# Designing a minibinder against a deazaflavin-dependent oxidoreductase

The target, a nitroreductase family deazaflavin-dependent oxidoreductase from Microbacteriaceae: MPMGRIKRGWLAFIKGGLNRATAASARSGVGPFALIRTTGRKSGRTFETPLVLAPVAGGFVCELTYGDGVNWYRNLVAAARRGDDGPIGFVEHRGREHPIDRIVPVPPEAGLAAFGGVRALILRALRRREFRFLHVVGGPDPRAVRGLPPL

The starting design, a 71-residue minibinder: MTEKEFEKFKKRFKKYPKFRKKLKEIYKRGGTEKEYAKLMADVVDDPDLLDFVYHFMGYDEAFLDDDDFDF

Computed backbone of the complex, before any changes:
């Protein structure tokens, strides 16, 4: 559906501004945002997507607010299915790059616990149940992390 | 983004006039990454604003131009 000129300008501003702010968050360590870098499953291009991630032992937990059809997730799953040597993607968090070698579903209660605090309460109130664990290369097995499934 | 979802986000964004003004000023000027990071300190300290930013960015990701197209 075509958008009006004013609406398109508003979206360009807000998308451009927030994109820069969340990327700055991920690189500087101010705030909870990280960047996930994935390889396009068709194009082979590198894409960066800002996400709120919960750091845990051995990696990060994310919540799929808009389901498993989002491009960054599909790219990451495609990389995992190809089984190529090396990482399936990367997370930049607090200015550090973390190579990712696995992504697995987690039980909703483990996902909520990883976020904790007010954020977990909000996610529970919104009935969010789609969580994934992103394993950092060389990190501990998530079986050692309460409530996370084995790799 | 649907027209209904656009109006919902726009209406919610109006609840943060100080953040909106700062972001607009930095964006129009072509601000530095340091300026954007400093702005994010305001976001960290306001749970409702953080929730807005989180959901807008997640919603926008779901409706980005599909990277699946060949170039």
């Amino acid at each position: 559906m075509p958008m009006g000129r004013i609406k398109r300008g508003w979206l360009a501003f807000i998308k451009g501004g927030l994109n820069r702010a969340t990327a700055a968050s991920a690189r500087s360590g101010v705030g909870p945002f990280a960047l996930i870098r994935t390889t396009g499953r068709k194009s082979g291009r590198t894409f960066e997507t800002p996400l709120v991630l919960a750091p845990v032992a051995g990696g990060f937990v994310c919540e799929l607010t808009y389901g498993d059809g989002v491009n960054w997730y599909r790219n990451l799953v495609a990389a995992a299915r190809r089984g190529d040597d090396g990482p399936i993607g990367f997370v930049e968090h607090r200015g550090r790059e973390h190579p990712i070698d696995r992504i697995v579903p987690v039980p909703p209660e483990a996902g909520l616990a990883a976020f904790g605090g007010v954020r977990a309460l909000i996610l529970r109130a919104l009935r969010r149940r789609e969580f994934r664990f992103l394993h950092v290369v060389g990190g501990p097995d998530p079986r050692a992390v309460r409530g996370l499934p084995p790799l | 983004m649907t027209e209904k979802e656009f109006e919902k986000f726009k209406k919610r964004f109006k609840k943060y006039p100080k953040f909106r003004k700062k972001l607009k000023e930095i964006y129009k000027r072509g601000g530095t990454e340091k300026e954007y990071a400093k702005l994010m300190a305001d976001v960290v300290d306001d749970p409702d604003l953080l929730d807005f930013v989180y959901h807008f960015m997640g919603y926008d990701e779901a409706f980005l131009d599909d990277d699946d197209f060949d170039f």

## The site

The binder's first three helices lay along a helical stretch of the target, from about Lys7 to Arg27. Its fourth helix ran past the target's Leu18 and Phe33 toward the strand residues Thr49 to Val52 and the loop holding Thr65, Tyr66 and Val70.

All structures and binding outcomes here were computer predictions, not measurements. Each variant was built on, and compared with, the best design up to that point, called the baseline. Mutations always refer to the binder.

## Helix 4 and its neighbours

The first variant combined G58K and A62M in helix 4, and predicted affinity decreased. Lys58 rested against the target's Tyr66, which glycine had only grazed, but Met62 kept neither of alanine's contacts with the target's Tyr66 and Val70. The binder's Tyr59 also left that tyrosine. Methionine may have been too long for a spot where a methyl group had sufficed.

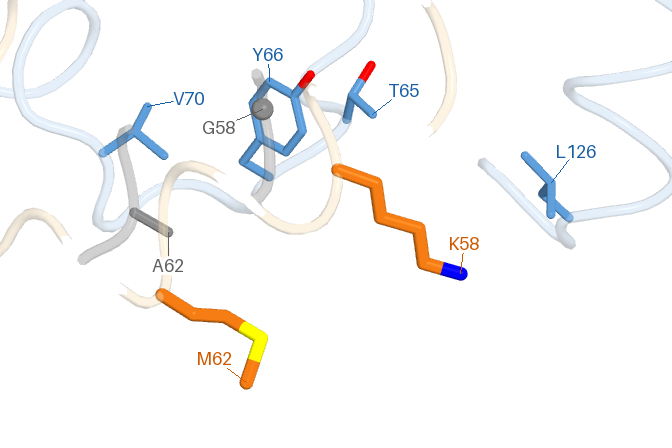
G58K and A62M near the target's Thr65, Tyr66 and Val70, with old side chains in gray, new ones in orange and target residues in blue. Only one of the repeated predictions is pictured each time, with dashes for its possible hydrogen bonds; some don't hold up in repeat predictions, and the text doesn't count them.

With Y54L and H55G, also in helix 4, predicted affinity was essentially unchanged. Leu54 gave up tyrosine's hydrogen bond to the target's Thr65, but stayed against Phe33 and Val52 and added Leu51. Gly55 lost a backbone hydrogen bond to the target's Tyr66. Nonpolar packing seemed able to stand in for these bonds, and the baseline was retained.

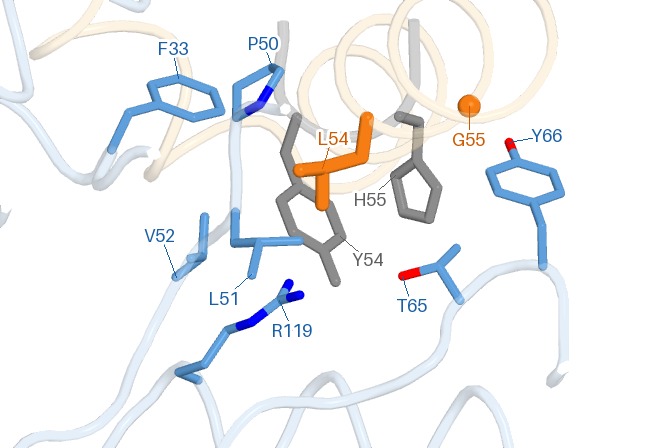
Y54L and H55G among the target's Phe33, Leu51, Val52, Thr65 and Tyr66.

L23Q in helix 2 and V53R in helix 4 made a far poorer predicted binder, one that could not be placed on the target with confidence. Leu23 had covered the target's Phe13, Gly17 and Leu18, while Val53 met Leu18 and Phe33. Burying an amide or a charge against such nonpolar surfaces is costly, and either could have been responsible.

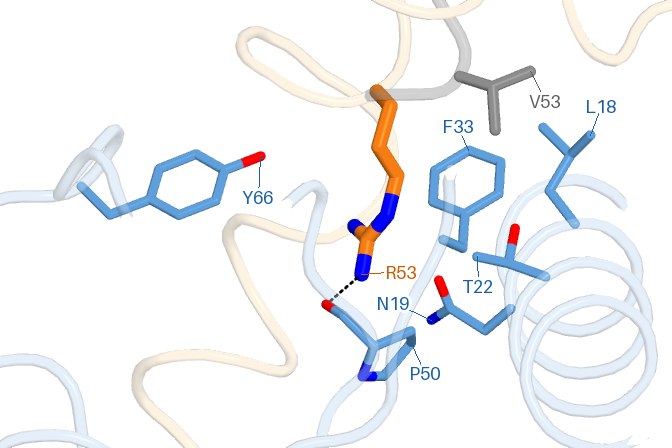
V53R near the target's Leu18, Thr22 and Phe33.

Pairing K10E in helix 1 with Y54G weakened the modelled interaction severely, leaving no reliable binding position. Lys10 had leaned on the target's Trp10, whose electron-rich ring generally favors lysine over glutamate. Glycine removed the side chain that had met the target's Phe33, Val52 and Thr65, and may also have loosened helix 4.

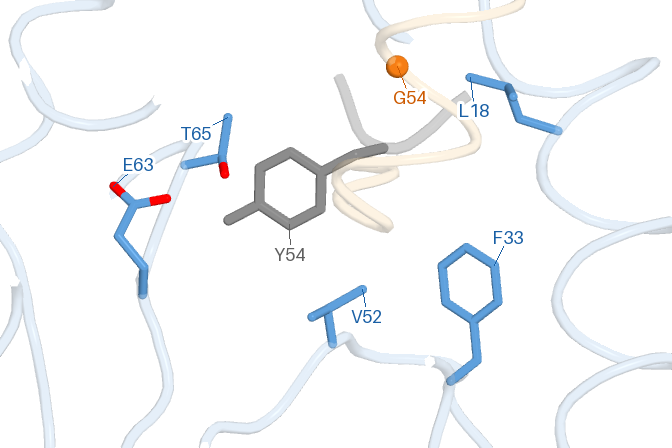
Y54G near the target's Phe33, Val52 and Thr65.

G58Q and E61D, both in helix 4, improved the modelled interface. Gln58 settled against the target's Tyr66 and hydrogen-bonded to the backbone of Pro50. Glu61 had merely touched the target's Thr49, whereas Asp61 hydrogen-bonded to it and to the backbone of Asn71 and Trp72. The shorter acid probably fitted this cluster of donors better, though the two mutations were not tested apart. Both entered the baseline.

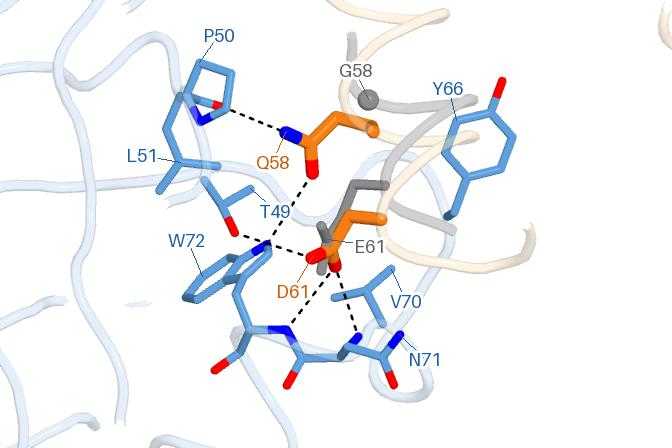
G58Q and E61D beside the target's Thr49, Pro50, Tyr66, Asn71 and Trp72.

L50A and D60I, again in helix 4, sharply decreased predicted affinity. Alanine scarcely reached the target's Pro32 and Phe33, where leucine had packed. Ile60 still touched the target's Lys15 but could not replace aspartate's salt bridge, and the binder's Phe56 lost contact with that lysine. The variant thus gave up both nonpolar burial and a charge pair.

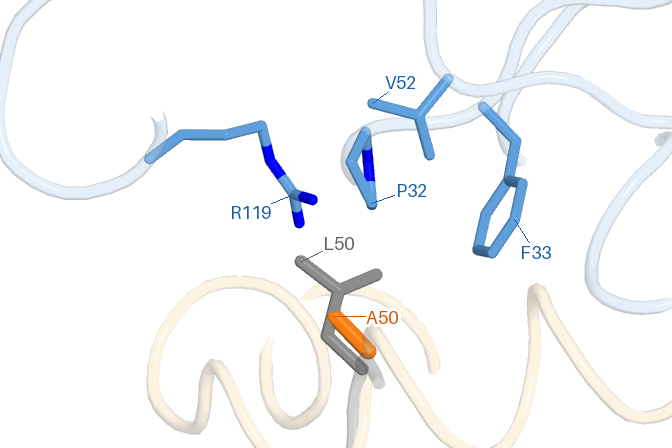
L50A near the target's Pro32, Phe33 and Arg119.

## Along the target's helical face

The modelled interface deteriorated with Y27F in helix 2 and M40F in helix 3. Phe27 kept tyrosine's contacts with the target's Phe13, Gly16 and Gly17 and added Ala12. Phe40 remained on the target's Ala21 and Phe33 but exchanged Ser25 for Thr22, while the binder's Val44 came away from target Gly31. A rigid ring may have fitted less comfortably than flexible methionine.

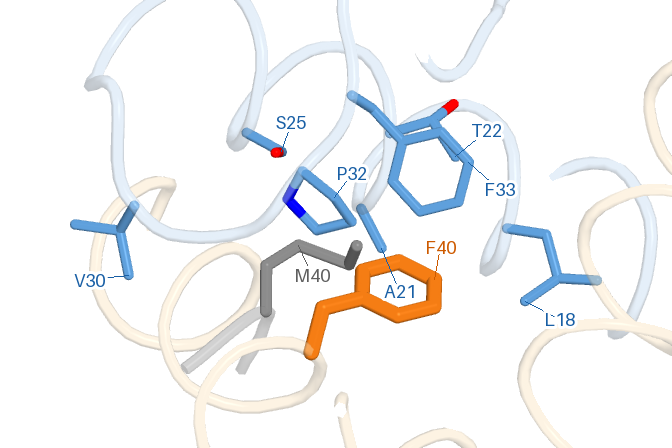
M40F among the target's Ala21, Thr22, Ser25 and Phe33.

F13L in helix 1, together with Q58K, gave a much weaker modelled interaction. Leu13 met the target's Trp10 and Ile14, as phenylalanine had. Lys58 traded the bond to the target's Pro50 backbone for bonds to Thr65 and the Glu63 backbone. Nearby, the binder's Asp61 lost hydrogen bonds to target Asn71 and Trp72, and its Ala62 left target Val70. Lysine at 58 had now appeared in two poorer variants, and it may have displaced the end of helix 4.

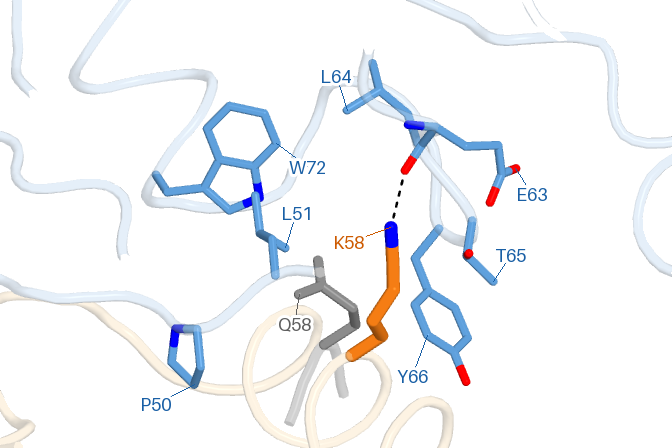
Q58K near the target's Pro50, Glu63, Thr65 and Tyr66.

F6R and F13I, both in helix 1, left predicted affinity about level. Phe6 had touched the target's Met3, Lys7, Trp10 and Leu11, of which Arg6 kept only Leu11. Ile13 held the target's Trp10 but not Ile14. The binder shifted, and its Glu3 lost a salt bridge to target Lys7. These losses had surprisingly little effect, suggesting some latitude in helix 1. Neither mutation was kept.

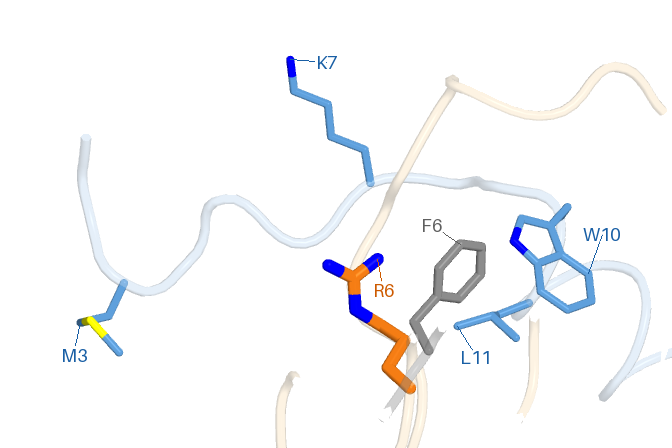
F6R beside the target's Met3, Lys7, Trp10 and Leu11.

A variant with L23F in helix 2 and D65E and D70Y in the C-terminal tail was a much poorer predicted binder. Phe23 touched the target's Phe13 but no longer Gly17 or Leu18. Glu65 lost aspartate's faint contacts with the target's Phe47 and Asn71, and Tyr70 only brushed target Lys15. Since the original tail residues had made little contact, a ring too bulky for leucine's place was the likelier cause.

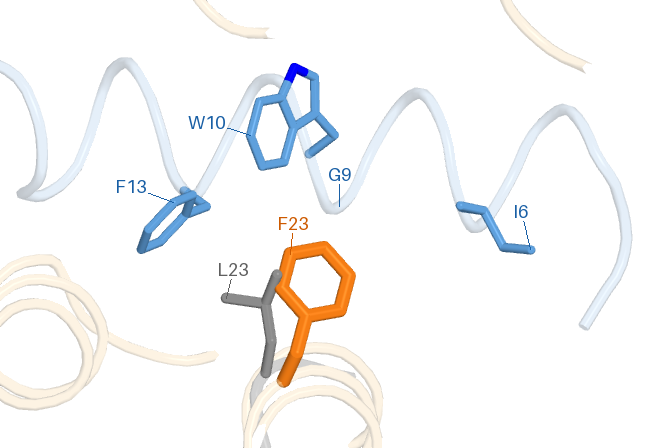
L23F near the target's Trp10 and Phe13, with the old binder superimposed on the new pose.

Predicted affinity decreased when E33D in helix 3 was combined with A62V and F63Y in helix 4. Asp33 formed salt bridges with both Arg20 and Arg27 of the target, but lacked glutamate's packing against Ala24 and Arg27. Val62 and Tyr63 made no lasting contact, where their predecessors had met the target's Val70 and Tyr66, respectively. The extra charge pair apparently did not make up for the lost packing.

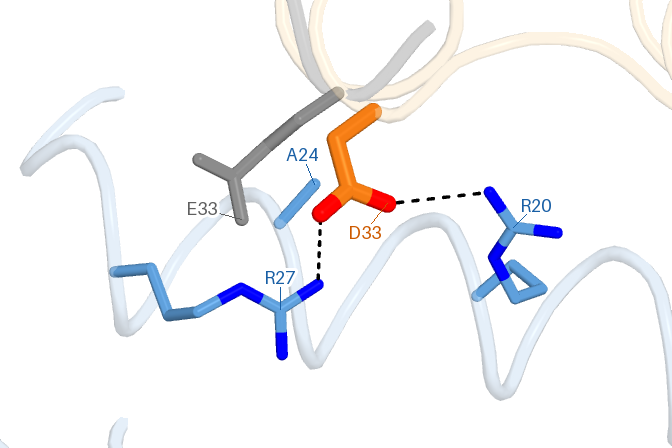
E33D facing the target's Arg20, Ala24 and Arg27.

## Around Phe33 and the Tyr66 loop

The modelled interaction got stronger with A37M in helix 3 and H55D in helix 4. Met37 reached the target's Ser28 and Val30, whereas alanine had sat on Ala24. Asp55 replaced histidine's packing on the target's Thr65 and Tyr66 with a hydrogen bond to Tyr66. The binder's Tyr54 also moved off target Phe33, touching Leu123 and hydrogen-bonding to Glu63. Either mutation could have supplied the gain, and both were carried forward.

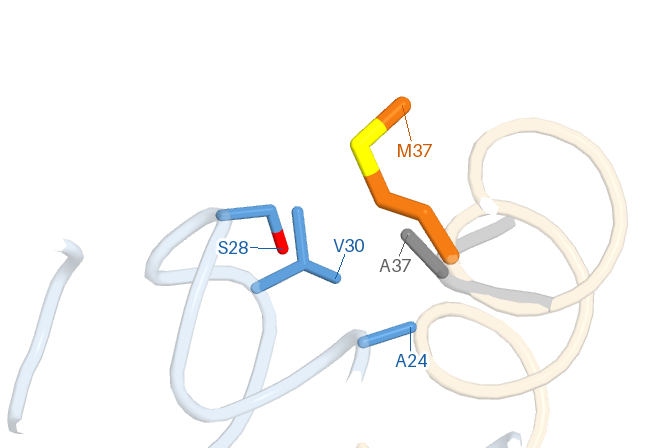
A37M near the target's Ala24, Ser28 and Val30.

R20H in helix 2, with V53I and D60M in helix 4, made no appreciable difference to predicted affinity. His20 stayed against the target's Phe13 and added a hydrogen bond to Trp10. Ile53 reached the target's Leu18 as well as Phe33. Met60 lay along target Lys15 without the salt bridge, so that pairing was dispensable here, perhaps offset by the gains. The baseline stayed.

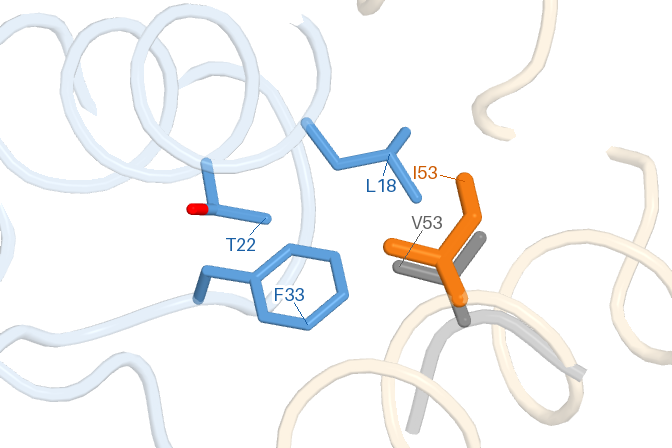
V53I beside the target's Leu18, Thr22 and Phe33.

Y54H, Y59R and A62V, all in helix 4, produced a poorer predicted binder. His54 exchanged tyrosine's contacts with the target's Glu63, Arg119 and Leu123 for Phe33, Leu51 and a bond to the Val52 backbone. Arg59 remained on the target's Tyr66. Val62 again left target Val70, and the binder's Asp60 lost its salt bridge to Lys15. Every enlargement of Ala62 had cost its Val70 contact, which suggested limited room.

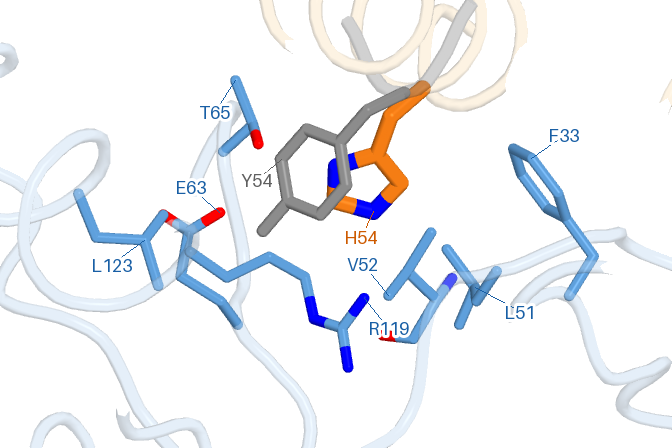
Y54H among the target's Phe33, Leu51, Val52, Glu63 and Arg119.

With E3Q and F9L in helix 1, the modelled interface deteriorated markedly. Gln3 lost the salt bridge to the target's Lys7, while position 9 only grazed target Tyr66 before and after. The binder's Gln58 also lost bonds to the target backbone at Glu63 and Thr65. These contacts did not readily explain so large a drop, as the Lys7 bridge had been lost earlier without harm. Phe9 may have supported the binder's own fold.

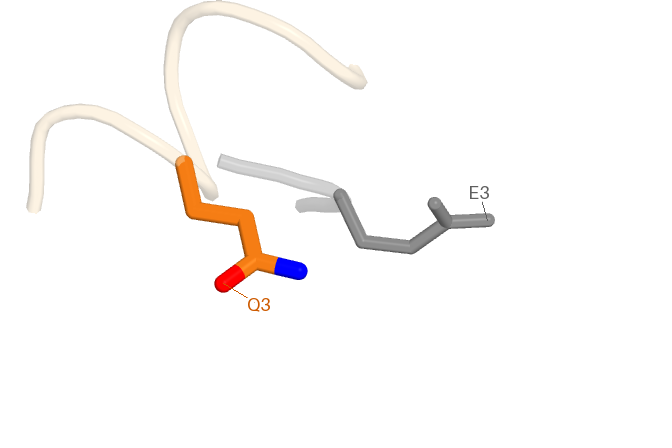
E3Q, with the old binder superimposed on the new pose and no target residue near enough to be drawn.

T2S at the N-terminus, M37A in helix 3 and Y54V in helix 4 together increased predicted affinity. Position 2 had no lasting contact in either form, and the restored Ala37 returned from the target's Ser28 and Val30 to Ala24. Val54 gave up the target's Glu63, Arg119 and Leu123 and nestled against Phe33 and Val52, while the binder's Leu50 regained Phe33. A compact nonpolar side chain plausibly let the helix seat better, though it was not tested alone. This became the baseline, showing that Met37 was not required.

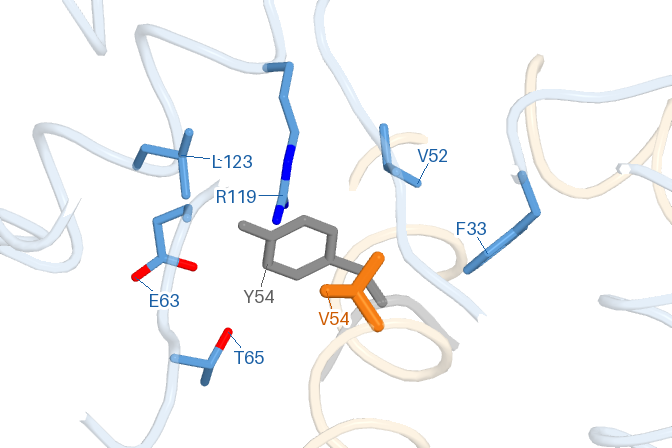
Y54V among the target's Phe33, Val52, Glu63, Arg119 and Leu123.

## Near Lys15 and Arg119

F19I in helix 2 and D60Y in helix 4 decreased predicted affinity steeply, and no dependable arrangement of the complex emerged. Phe19 had rested on the target's Leu18, and Asp60 had paired with Lys15. Because methionine had been tolerated at 60, lost charge alone was an unlikely explanation. Tyrosine's bulk or the loss of the ring at 19 may have mattered more.

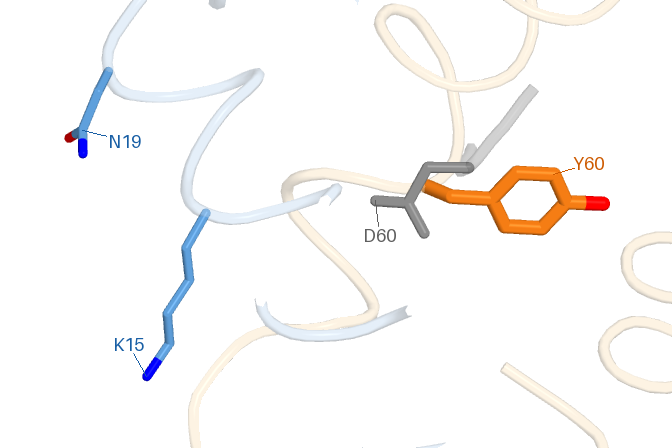
D60Y near the target's Lys15 and Asn19.

The modelled interaction was about as strong with R20H in helix 2 and D51F in helix 4. His20 made fuller contact with the target's Phe13 than arginine had. Phe51 surrendered a salt bridge to the target's Arg119, kept Ile122 and added Leu123, while the binder's Asp55 found a salt bridge with target Arg128. Gains and losses seemed to cancel, and neither mutation was adopted.

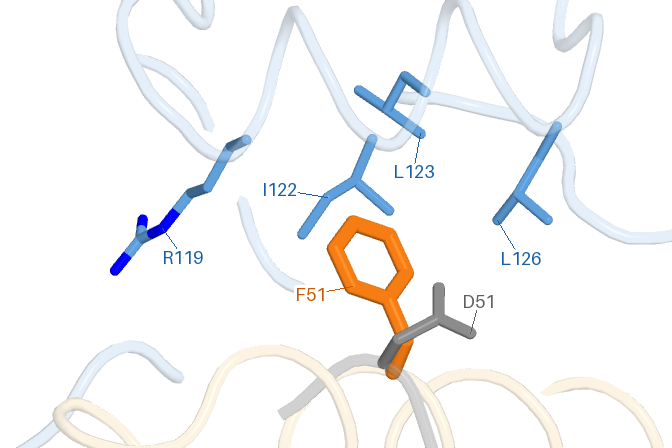
D51F beside the target's Arg119, Ile122, Leu123 and Leu126.

V44A in helix 3, with D51F and V53I in helix 4, left predicted affinity much as it was. Ala44 still met the target's Pro32, and Ile53 kept Leu18 and Phe33. Phe51 replaced its salt bridge with packing on the target's Arg119, Ile122 and Leu123. However, the binder's Gln58 lost hydrogen bonds to target Glu63 and Thr65, possibly offsetting the added nonpolar contact. The baseline was unchanged.

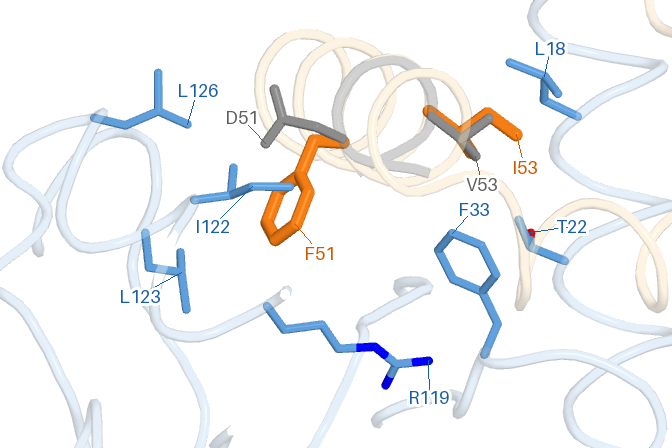
D51F and V53I near the target's Leu18, Phe33, Arg119, Ile122 and Leu123.

## The resulting interface

The best design overall: MSEKEFEKFKKRFKKYPKFRKKLKEIYKRGGTEKEYAKLMADVVDDPDLLDFVVDFMQYDDAFLDDDDFDF

It carried T2S, Y54V, H55D, G58Q and E61D. With a confidently modelled interface, it was a far better predicted binder than the starting design.

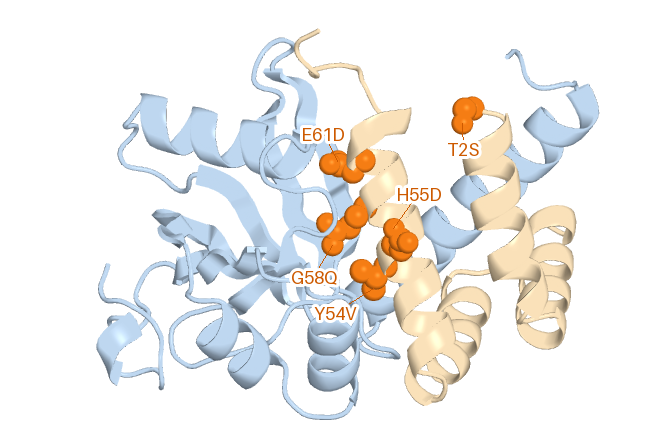
The whole final complex, with the target in pale blue, the binder in pale orange and side chains that differ from the start as orange spheres.

## What the target wants

Mutations always came in groups, so the preferences at single positions are inferences. The predictions favored a closely fitted nonpolar core over the target's Phe13, Leu18, Pro32, Phe33 and Val52. In the binder, this meant leucine at 23 and 50, methionine at 40, valine or isoleucine at 53, and an aliphatic residue such as valine at 54. The binder's Phe19, Tyr27, Tyr36, Phe56 and Met57 extended that packing along the target's helical face.

Beside the core, the predictions favored precise hydrogen bonding from helix 4: Asp55 to the target's Tyr66, Gln58 to Thr65 and nearby backbone, and Asp61 to Thr49, Asn71 and Trp72. Position 62 did best as alanine, against the target's Val70. Binder acids at 3, 51 and 60 paired with target Lys7, Arg119 and Lys15, but each bridge could be lost in some setting with little predicted cost.

The predictions argued against polar or bulky replacements at binder position 23, arginine at 53, lysine at 58, enlarging Ala62, and cutting back to Ala50 or Gly54. They also advised caution in replacing Phe9 or Phe19, and in putting isoleucine or tyrosine at 60.